The target is a carrier domain-containing protein from Nocardioidaceae, possibly a single domain of it: MTIDTTEATLDRVGEAITDVIGPDHSAGTLTADTLLFGSLPELDSLALVELITVLEDRFGFEMDEDDINAEVFESVGSLAEYVGAQLG

The starting design is a 79-residue helical minibinder: SEEREIIKAFYREAKRRIRERLPELRRNIRDRKARKKARKALRKDVLEELLAEVDEEERPYYEYLLAFLIGIAYVLSLN

The site combines hydrophobic target residues, including Phe37, Leu46, Val49 and Ile68, with acidic ones, including Glu50, Glu56 and Glu65. All structures and binding effects here are computed, and would need confirming by experiment. Each round makes replacements in the incumbent, the best binder so far.

## Round 1

Would a variant with arginine 4 to lysine, isoleucine 70 to glutamate and glycine 71 to leucine beat the incumbent? Probably not; it is predicted to fall far short. Binder Ile70 rests against target Phe37, whereas Glu70 only grazes target Ser45. Binder Lys4 and Leu71 make little or no contact, and no replacement can be blamed individually.

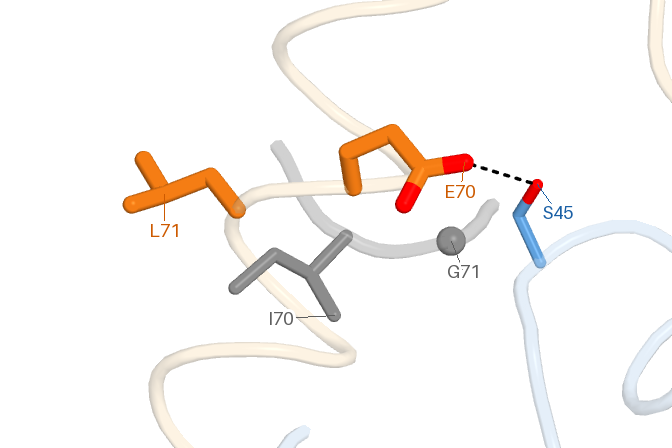
Isoleucine 70 to glutamate and glycine 71 to leucine near target Ser45, with old side chains gray, new ones orange and target residues blue. The close-ups each come from a single predicted structure, whose polar contacts are dashed; the discussion ignores those that don't recur across predictions.

## Round 2

Suppose leucine 22 to tyrosine, arginine 39 to threonine and alanine 73 to glutamine are introduced: what happens? Predicted binding weakens greatly, and the variant cannot be placed reliably. Binder Leu22 and Arg39 originally meet target Glu50, and threonine cannot preserve arginine's salt bridge, which may contribute.

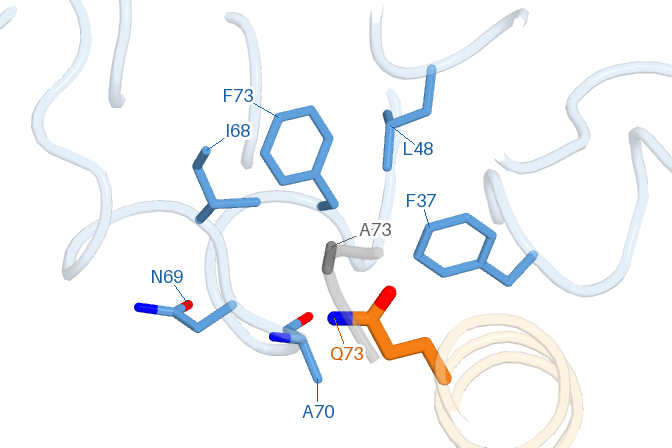
Alanine 73 to glutamine near target Phe37, Ile68 and Asn69.

## Round 3

Do arginine 12 to tryptophan, isoleucine 18 to threonine and alanine 73 to serine strengthen the hold? No, modelled binding is much weaker, with no dependable structure. Possible costs include binder Arg12's salt bridge to target Glu65 and binder Ile18's hydrophobic contact with target Val49.

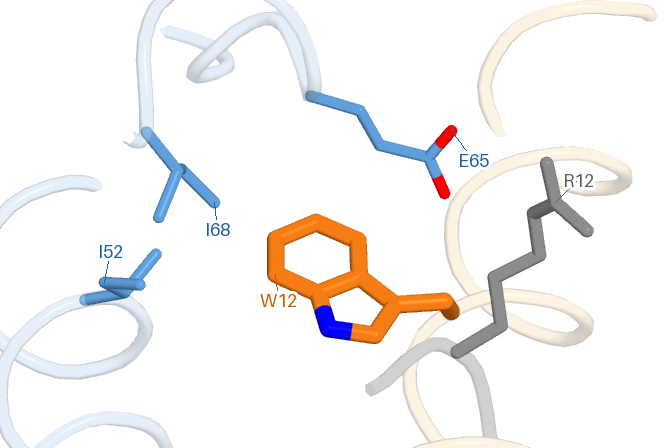
Arginine 12 to tryptophan near target Ile52, Glu65 and Ile68.

## Round 4

What does alanine 73 to arginine do to the interaction? It loosens it sharply in the prediction. Binder Arg73 keeps alanine's contact with target Phe37 and reaches target Asp44 and the Leu43 backbone, but binder Arg12 and Lys36 lose packing elsewhere. Accommodating a long, charged side chain here may shift the whole binder.

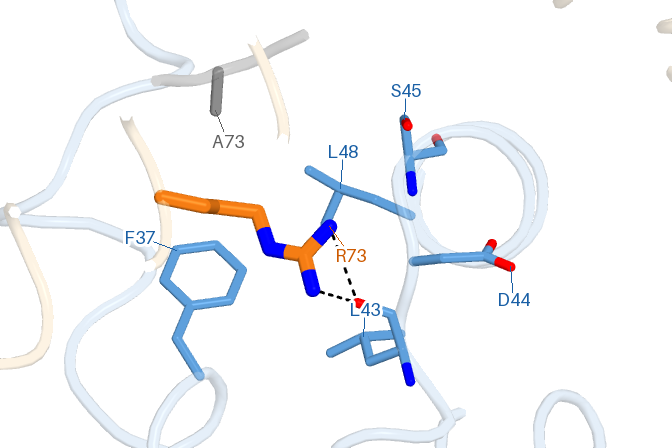
Alanine 73 to arginine near target Phe37, Leu43 and Asp44.

## Round 5

If built, would the isoleucine 70 to valine variant beat the incumbent? Probably not; they are predicted to be even. Both side chains lie against target Phe37, so isoleucine's extra carbon appears dispensable. Ile70 stays.

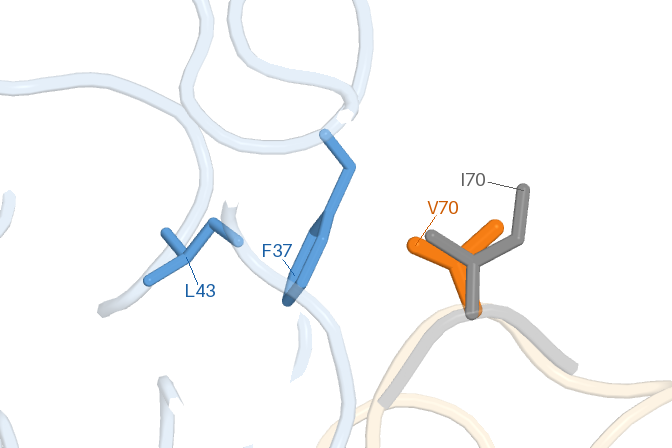
Isoleucine 70 to valine near target Phe37 and Leu43.

## Round 6

Suppose the replacement is arginine 39 to tyrosine: how does binding respond? It is expected to weaken. Binder Arg39 forms a salt bridge with target Glu50 and a hydrogen bond to the target's Asp19 backbone. Tyrosine trades these for packing on target Asp19 and Val20, apparently a poor exchange despite new contacts elsewhere.

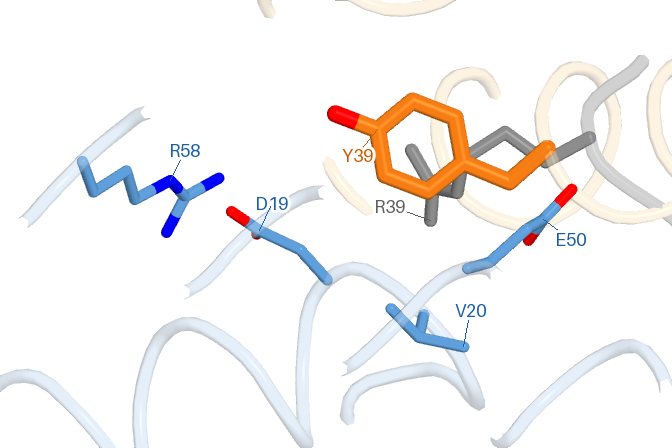
Arginine 39 to tyrosine near target Asp19, Val20 and Glu50.

## Round 7

Do leucine 22 to tyrosine, isoleucine 70 to tyrosine and serine 77 to threonine strengthen binding? No, computed binding drops steeply. The rings may crowd target Glu50 and Phe37, which binder Leu22 and Ile70 respectively touch, but the variant's placement is too uncertain to tell.

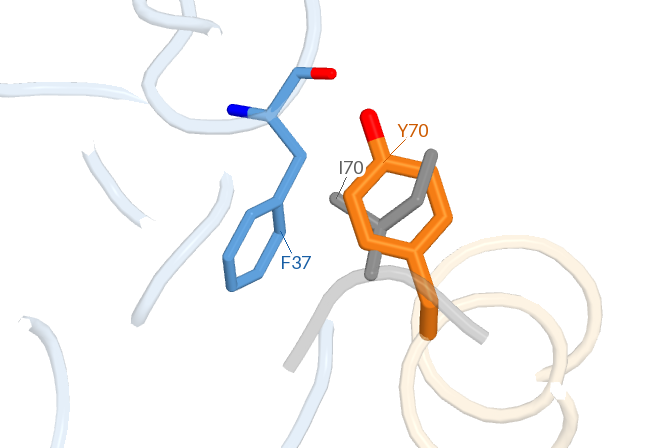
Isoleucine 70 to tyrosine near target Phe37.

## Round 8

What do arginine 43 to histidine, isoleucine 72 to leucine and alanine 73 to leucine do? They greatly loosen the predicted interaction, leaving no trustworthy arrangement. Binder Arg43 bonds to the target's Val20 backbone and pairs with its Glu50. Shorter, mostly neutral histidine is unlikely to do both, though its effect is not isolated.

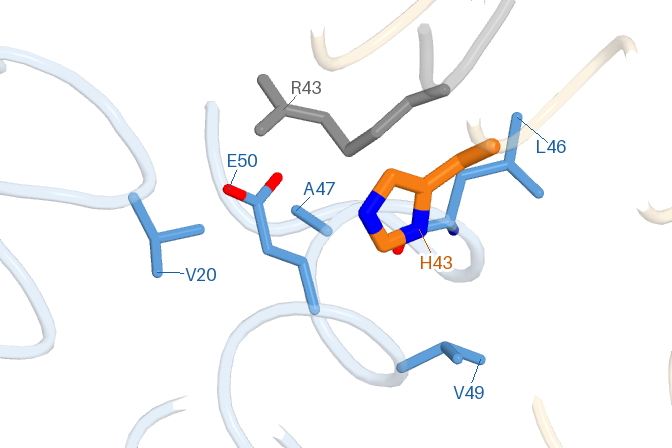
Arginine 43 to histidine near target Val20, Leu46 and Glu50.

## Round 9

Would arginine 19 to threonine outdo the incumbent? Probably not; it falls short in the prediction. Binder Arg19 lies along target Thr53 and pairs with target Glu56. Threonine merely brushes the former and loses the salt bridge, suggesting that reach and charge matter.

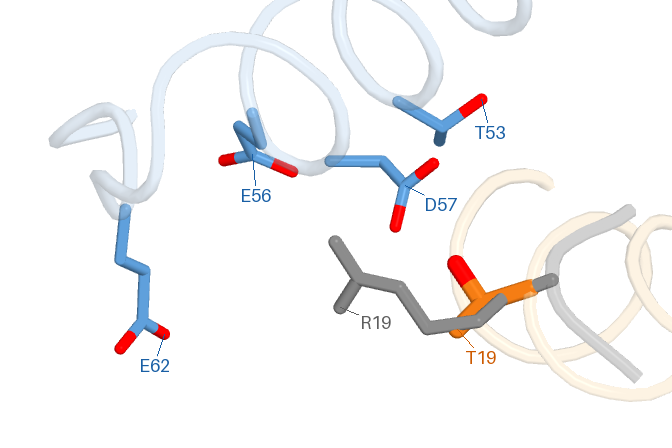
Arginine 19 to threonine near target Thr53 and Glu56.

## Round 10

Suppose leucine 69 to proline is introduced: what follows? Predicted binding improves, and this variant becomes the incumbent. Binder Leu69 has no stable contact, but Pro69 nestles against target Phe37, Leu43, Asp44 and Leu48. Binder Leu66 gains a backbone hydrogen bond with target Ser45, although binder Lys8 loses its salt bridge. Proline often suits a helix's first turn, and may seat the start of helix 4 closer to the target.

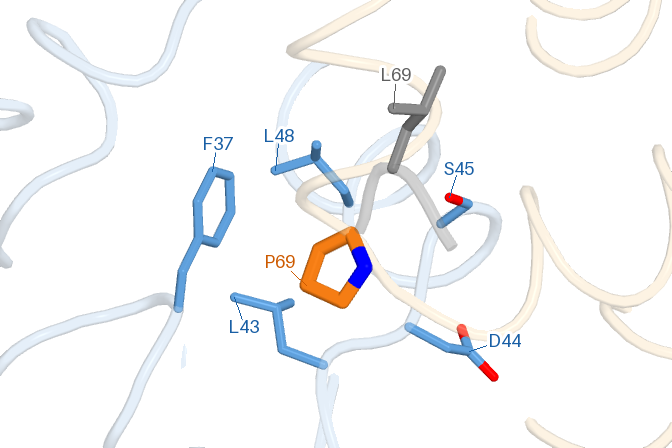
Leucine 69 to proline near target Phe37, Asp44 and Leu48.

## Round 11

Do alanine 14 to methionine, phenylalanine 68 to asparagine and isoleucine 70 to glutamate strengthen the hold? No, it is predicted to weaken greatly. Binder Met14 gains packing on target Leu46 and Val49, and binder positions 68 and 70 keep their contacts. However, binder Leu66 loses target Ser45, while binder Pro69 bonds to that serine and leaves target Leu43. Removing the phenylalanine may unsettle the loop, but this is not tested alone.

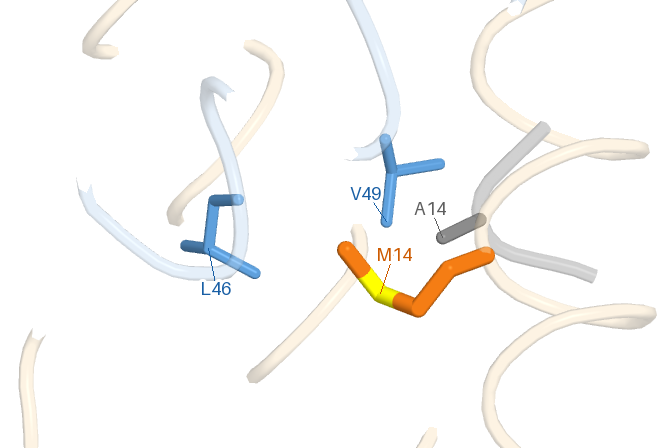
Alanine 14 to methionine near target Leu46 and Val49.

## Round 12

What do alanine 14 to methionine, leucine 47 to arginine and alanine 73 to valine do to the interaction? They tighten it in the model, and all are carried forward. Binder Met14 covers target Leu46 and Val49, which alanine scarcely reaches, while binder Arg47 largely gives up that leucine. Binder Val73 adds target Phe37, Ile68 and Ala70 to alanine's contact with Asn69. Fuller hydrophobic packing plausibly explains the joint gain.

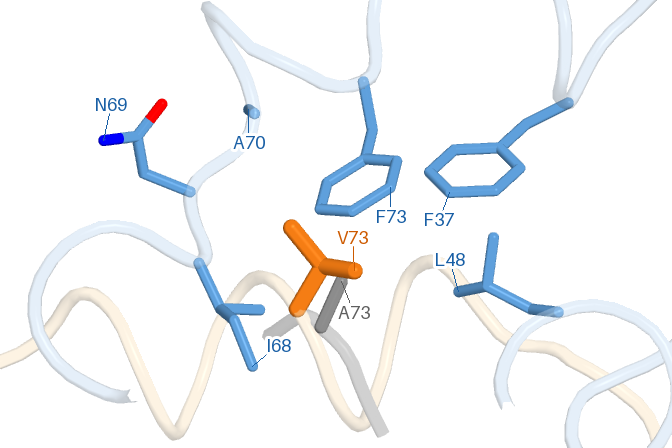
Alanine 73 to valine near target Phe37, Ile68, Asn69 and Ala70.

## Round 13

Would a variant with arginine 19 to asparagine, proline 69 to leucine and isoleucine 70 to valine beat the incumbent? Probably not; it is predicted to be far worse, with no convincing placement. It sacrifices the salt bridge to target Glu56 and the binder's proline, both favored in earlier single replacements.

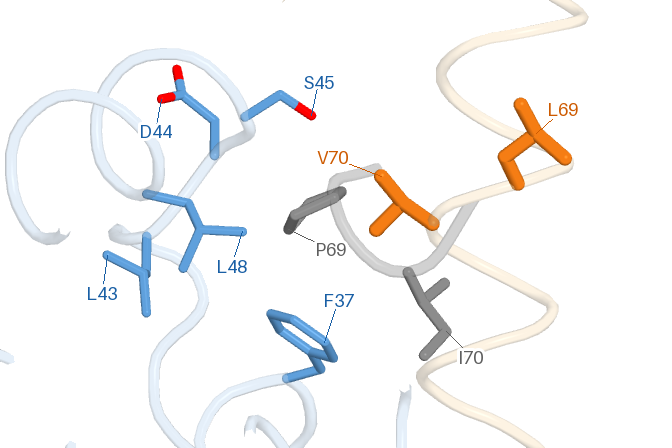
Proline 69 to leucine and isoleucine 70 to valine near target Phe37 and Leu48.

## Round 14

Suppose glutamate 3 to arginine, arginine 4 to lysine and valine 73 to isoleucine are introduced: what changes? Predicted binding hardly moves, so the incumbent stays. Binder Arg3 makes no lasting contact, and Lys4 loses the salt bridge to target Asp66. Binder Ile73 exchanges target Ile68 for target Leu48 and Phe73. These effects may be small or may cancel.

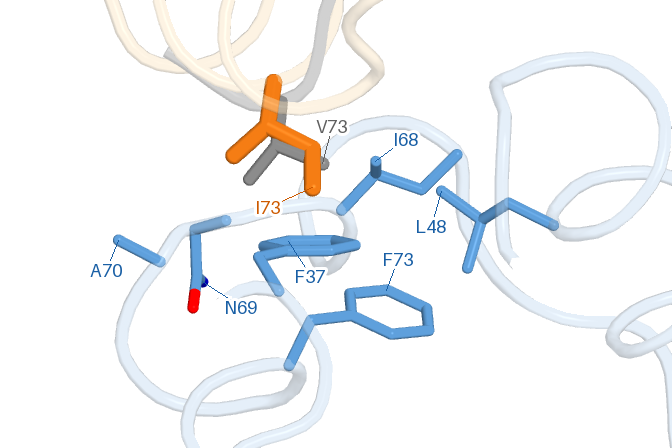
Valine 73 to isoleucine near target Phe37, Leu48 and Phe73.

## Round 15

Does leucine 65 to valine strengthen the hold? No, computed binding stays roughly level, and leucine remains. Either residue bonds to target Ser45 through its backbone, which probably explains the indifference.

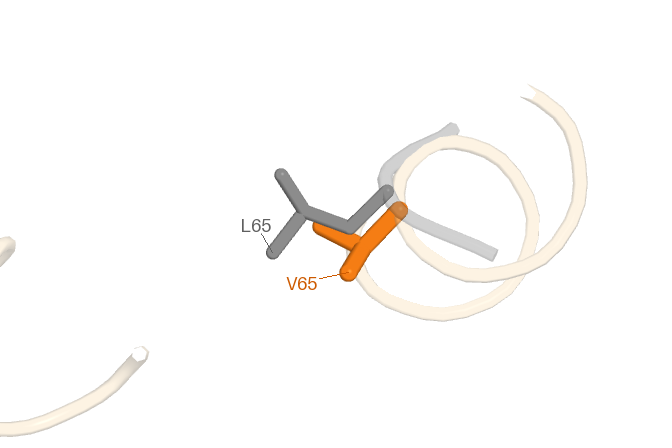
Leucine 65 to valine, with no target residue close enough to draw.

## Round 16

What does arginine 12 to lysine do? Nothing notable; the predicted interaction holds, and arginine stays. Lysine preserves both the packing and the salt bridge with target Glu65, so either long, positive side chain seems adequate.

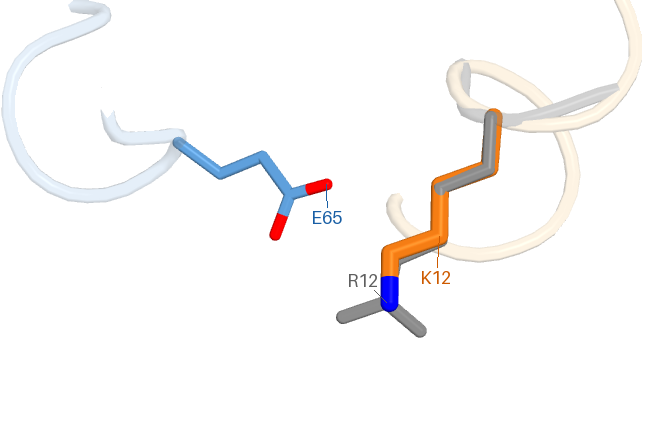
Arginine 12 to lysine near target Glu65.

## Round 17

Would arginine 26 to asparagine displace the incumbent? Probably not; the predictions are about even. Binder Arg26 only skims target Asp57, so asparagine's lack of contact seems to cost little, even with some contacts lost elsewhere.

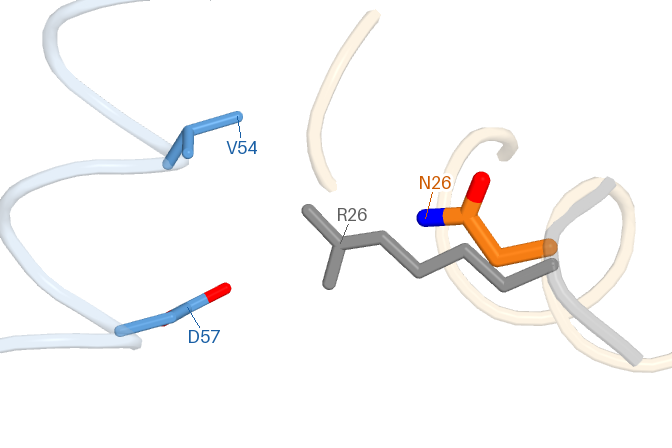
Arginine 26 to asparagine near target Val54 and Asp57.

## Round 18

Suppose tyrosine 11 to glutamate, arginine 12 to histidine and arginine 43 to leucine are introduced: what happens? Binding is expected to weaken severely, and no reliable complex emerges. The binder's ring against target Val49, Ile52 and Ile68 becomes an acid, while target Glu65 and Glu50 lose their arginine partners. Any of these could contribute.

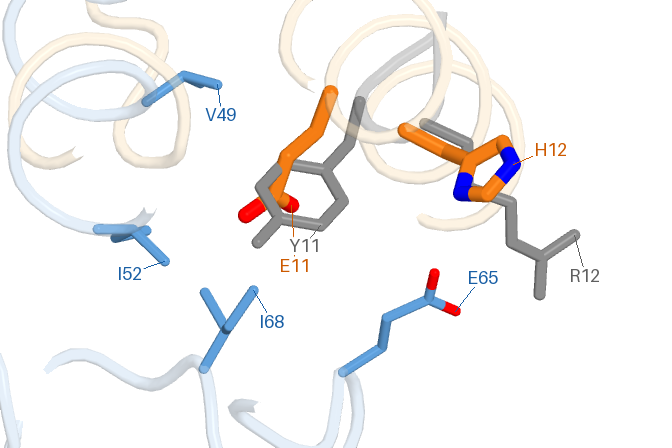
Tyrosine 11 to glutamate and arginine 12 to histidine near target Val49, Ile52 and Glu65.

## Round 19

Do lysine 8 to leucine, proline 60 to glutamate and isoleucine 70 to glutamate strengthen the hold? Yes, predicted binding improves, and all are kept. Binder position 8 trades a salt bridge with target Asp66 for packing on target Glu65. Binder Glu60 makes no steady contact, Glu70 still meets target Phe37, and binder Ser77 gains a hydrogen bond to the target's Ala70 backbone. With other contacts lost, the cause is unclear, but Glu70 is evidently tolerated here despite appearing in earlier losing combinations.

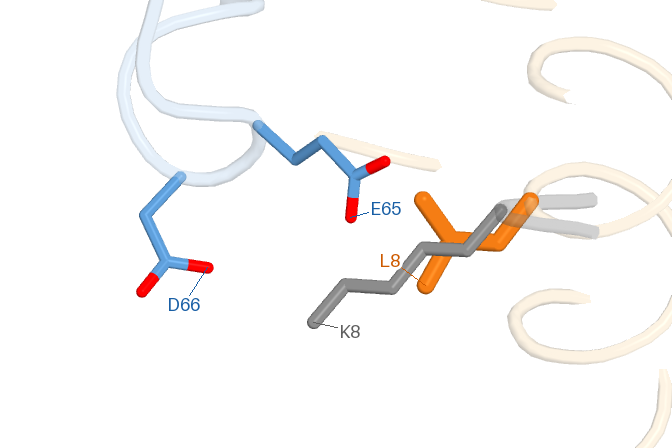
Lysine 8 to leucine near target Glu65 and Asp66.

## The resulting design

The best design, predicted to bind far better than the start, combines rounds 10, 12 and 19: SEEREIILAFYREMKRRIRERLPELRRNIRDRKARKKARKALRKDVREELLAEVDEEEREYYEYLLAFPEGIVYVLSLN

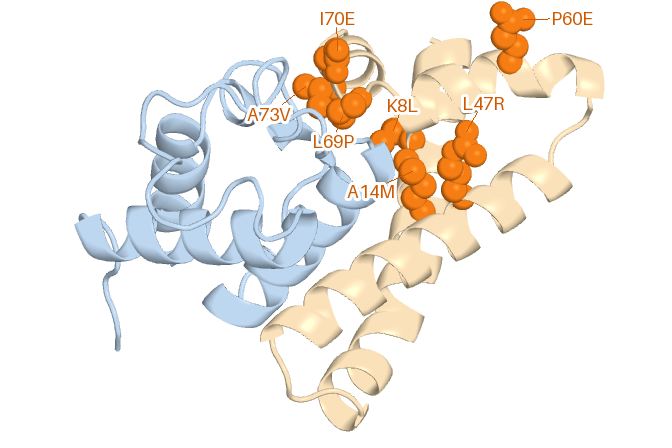
The final complex, with the target pale blue, the binder pale orange and side chains that differ from the start as orange spheres.

The predictions favor hydrophobic packing bordered by positive charge. Binder Tyr11, Met14 and Ile18 cover the target surface around Leu46 and Val49. Near target Phe37, they favor proline at binder position 69, the only gain isolated by a single replacement, and accept compact, branched valine or isoleucine at 73. The binder backbone at 65 and 66 holds target Ser45.

Long, positive side chains are favored at binder positions 19 and 39, and probably 12 and 43, facing target Glu56, Glu50 and Glu65. Binder positions 26, 65 and 70 allow some variation. The predictions argue against removing those salt bridges, restoring leucine at 69 or placing arginine at 73.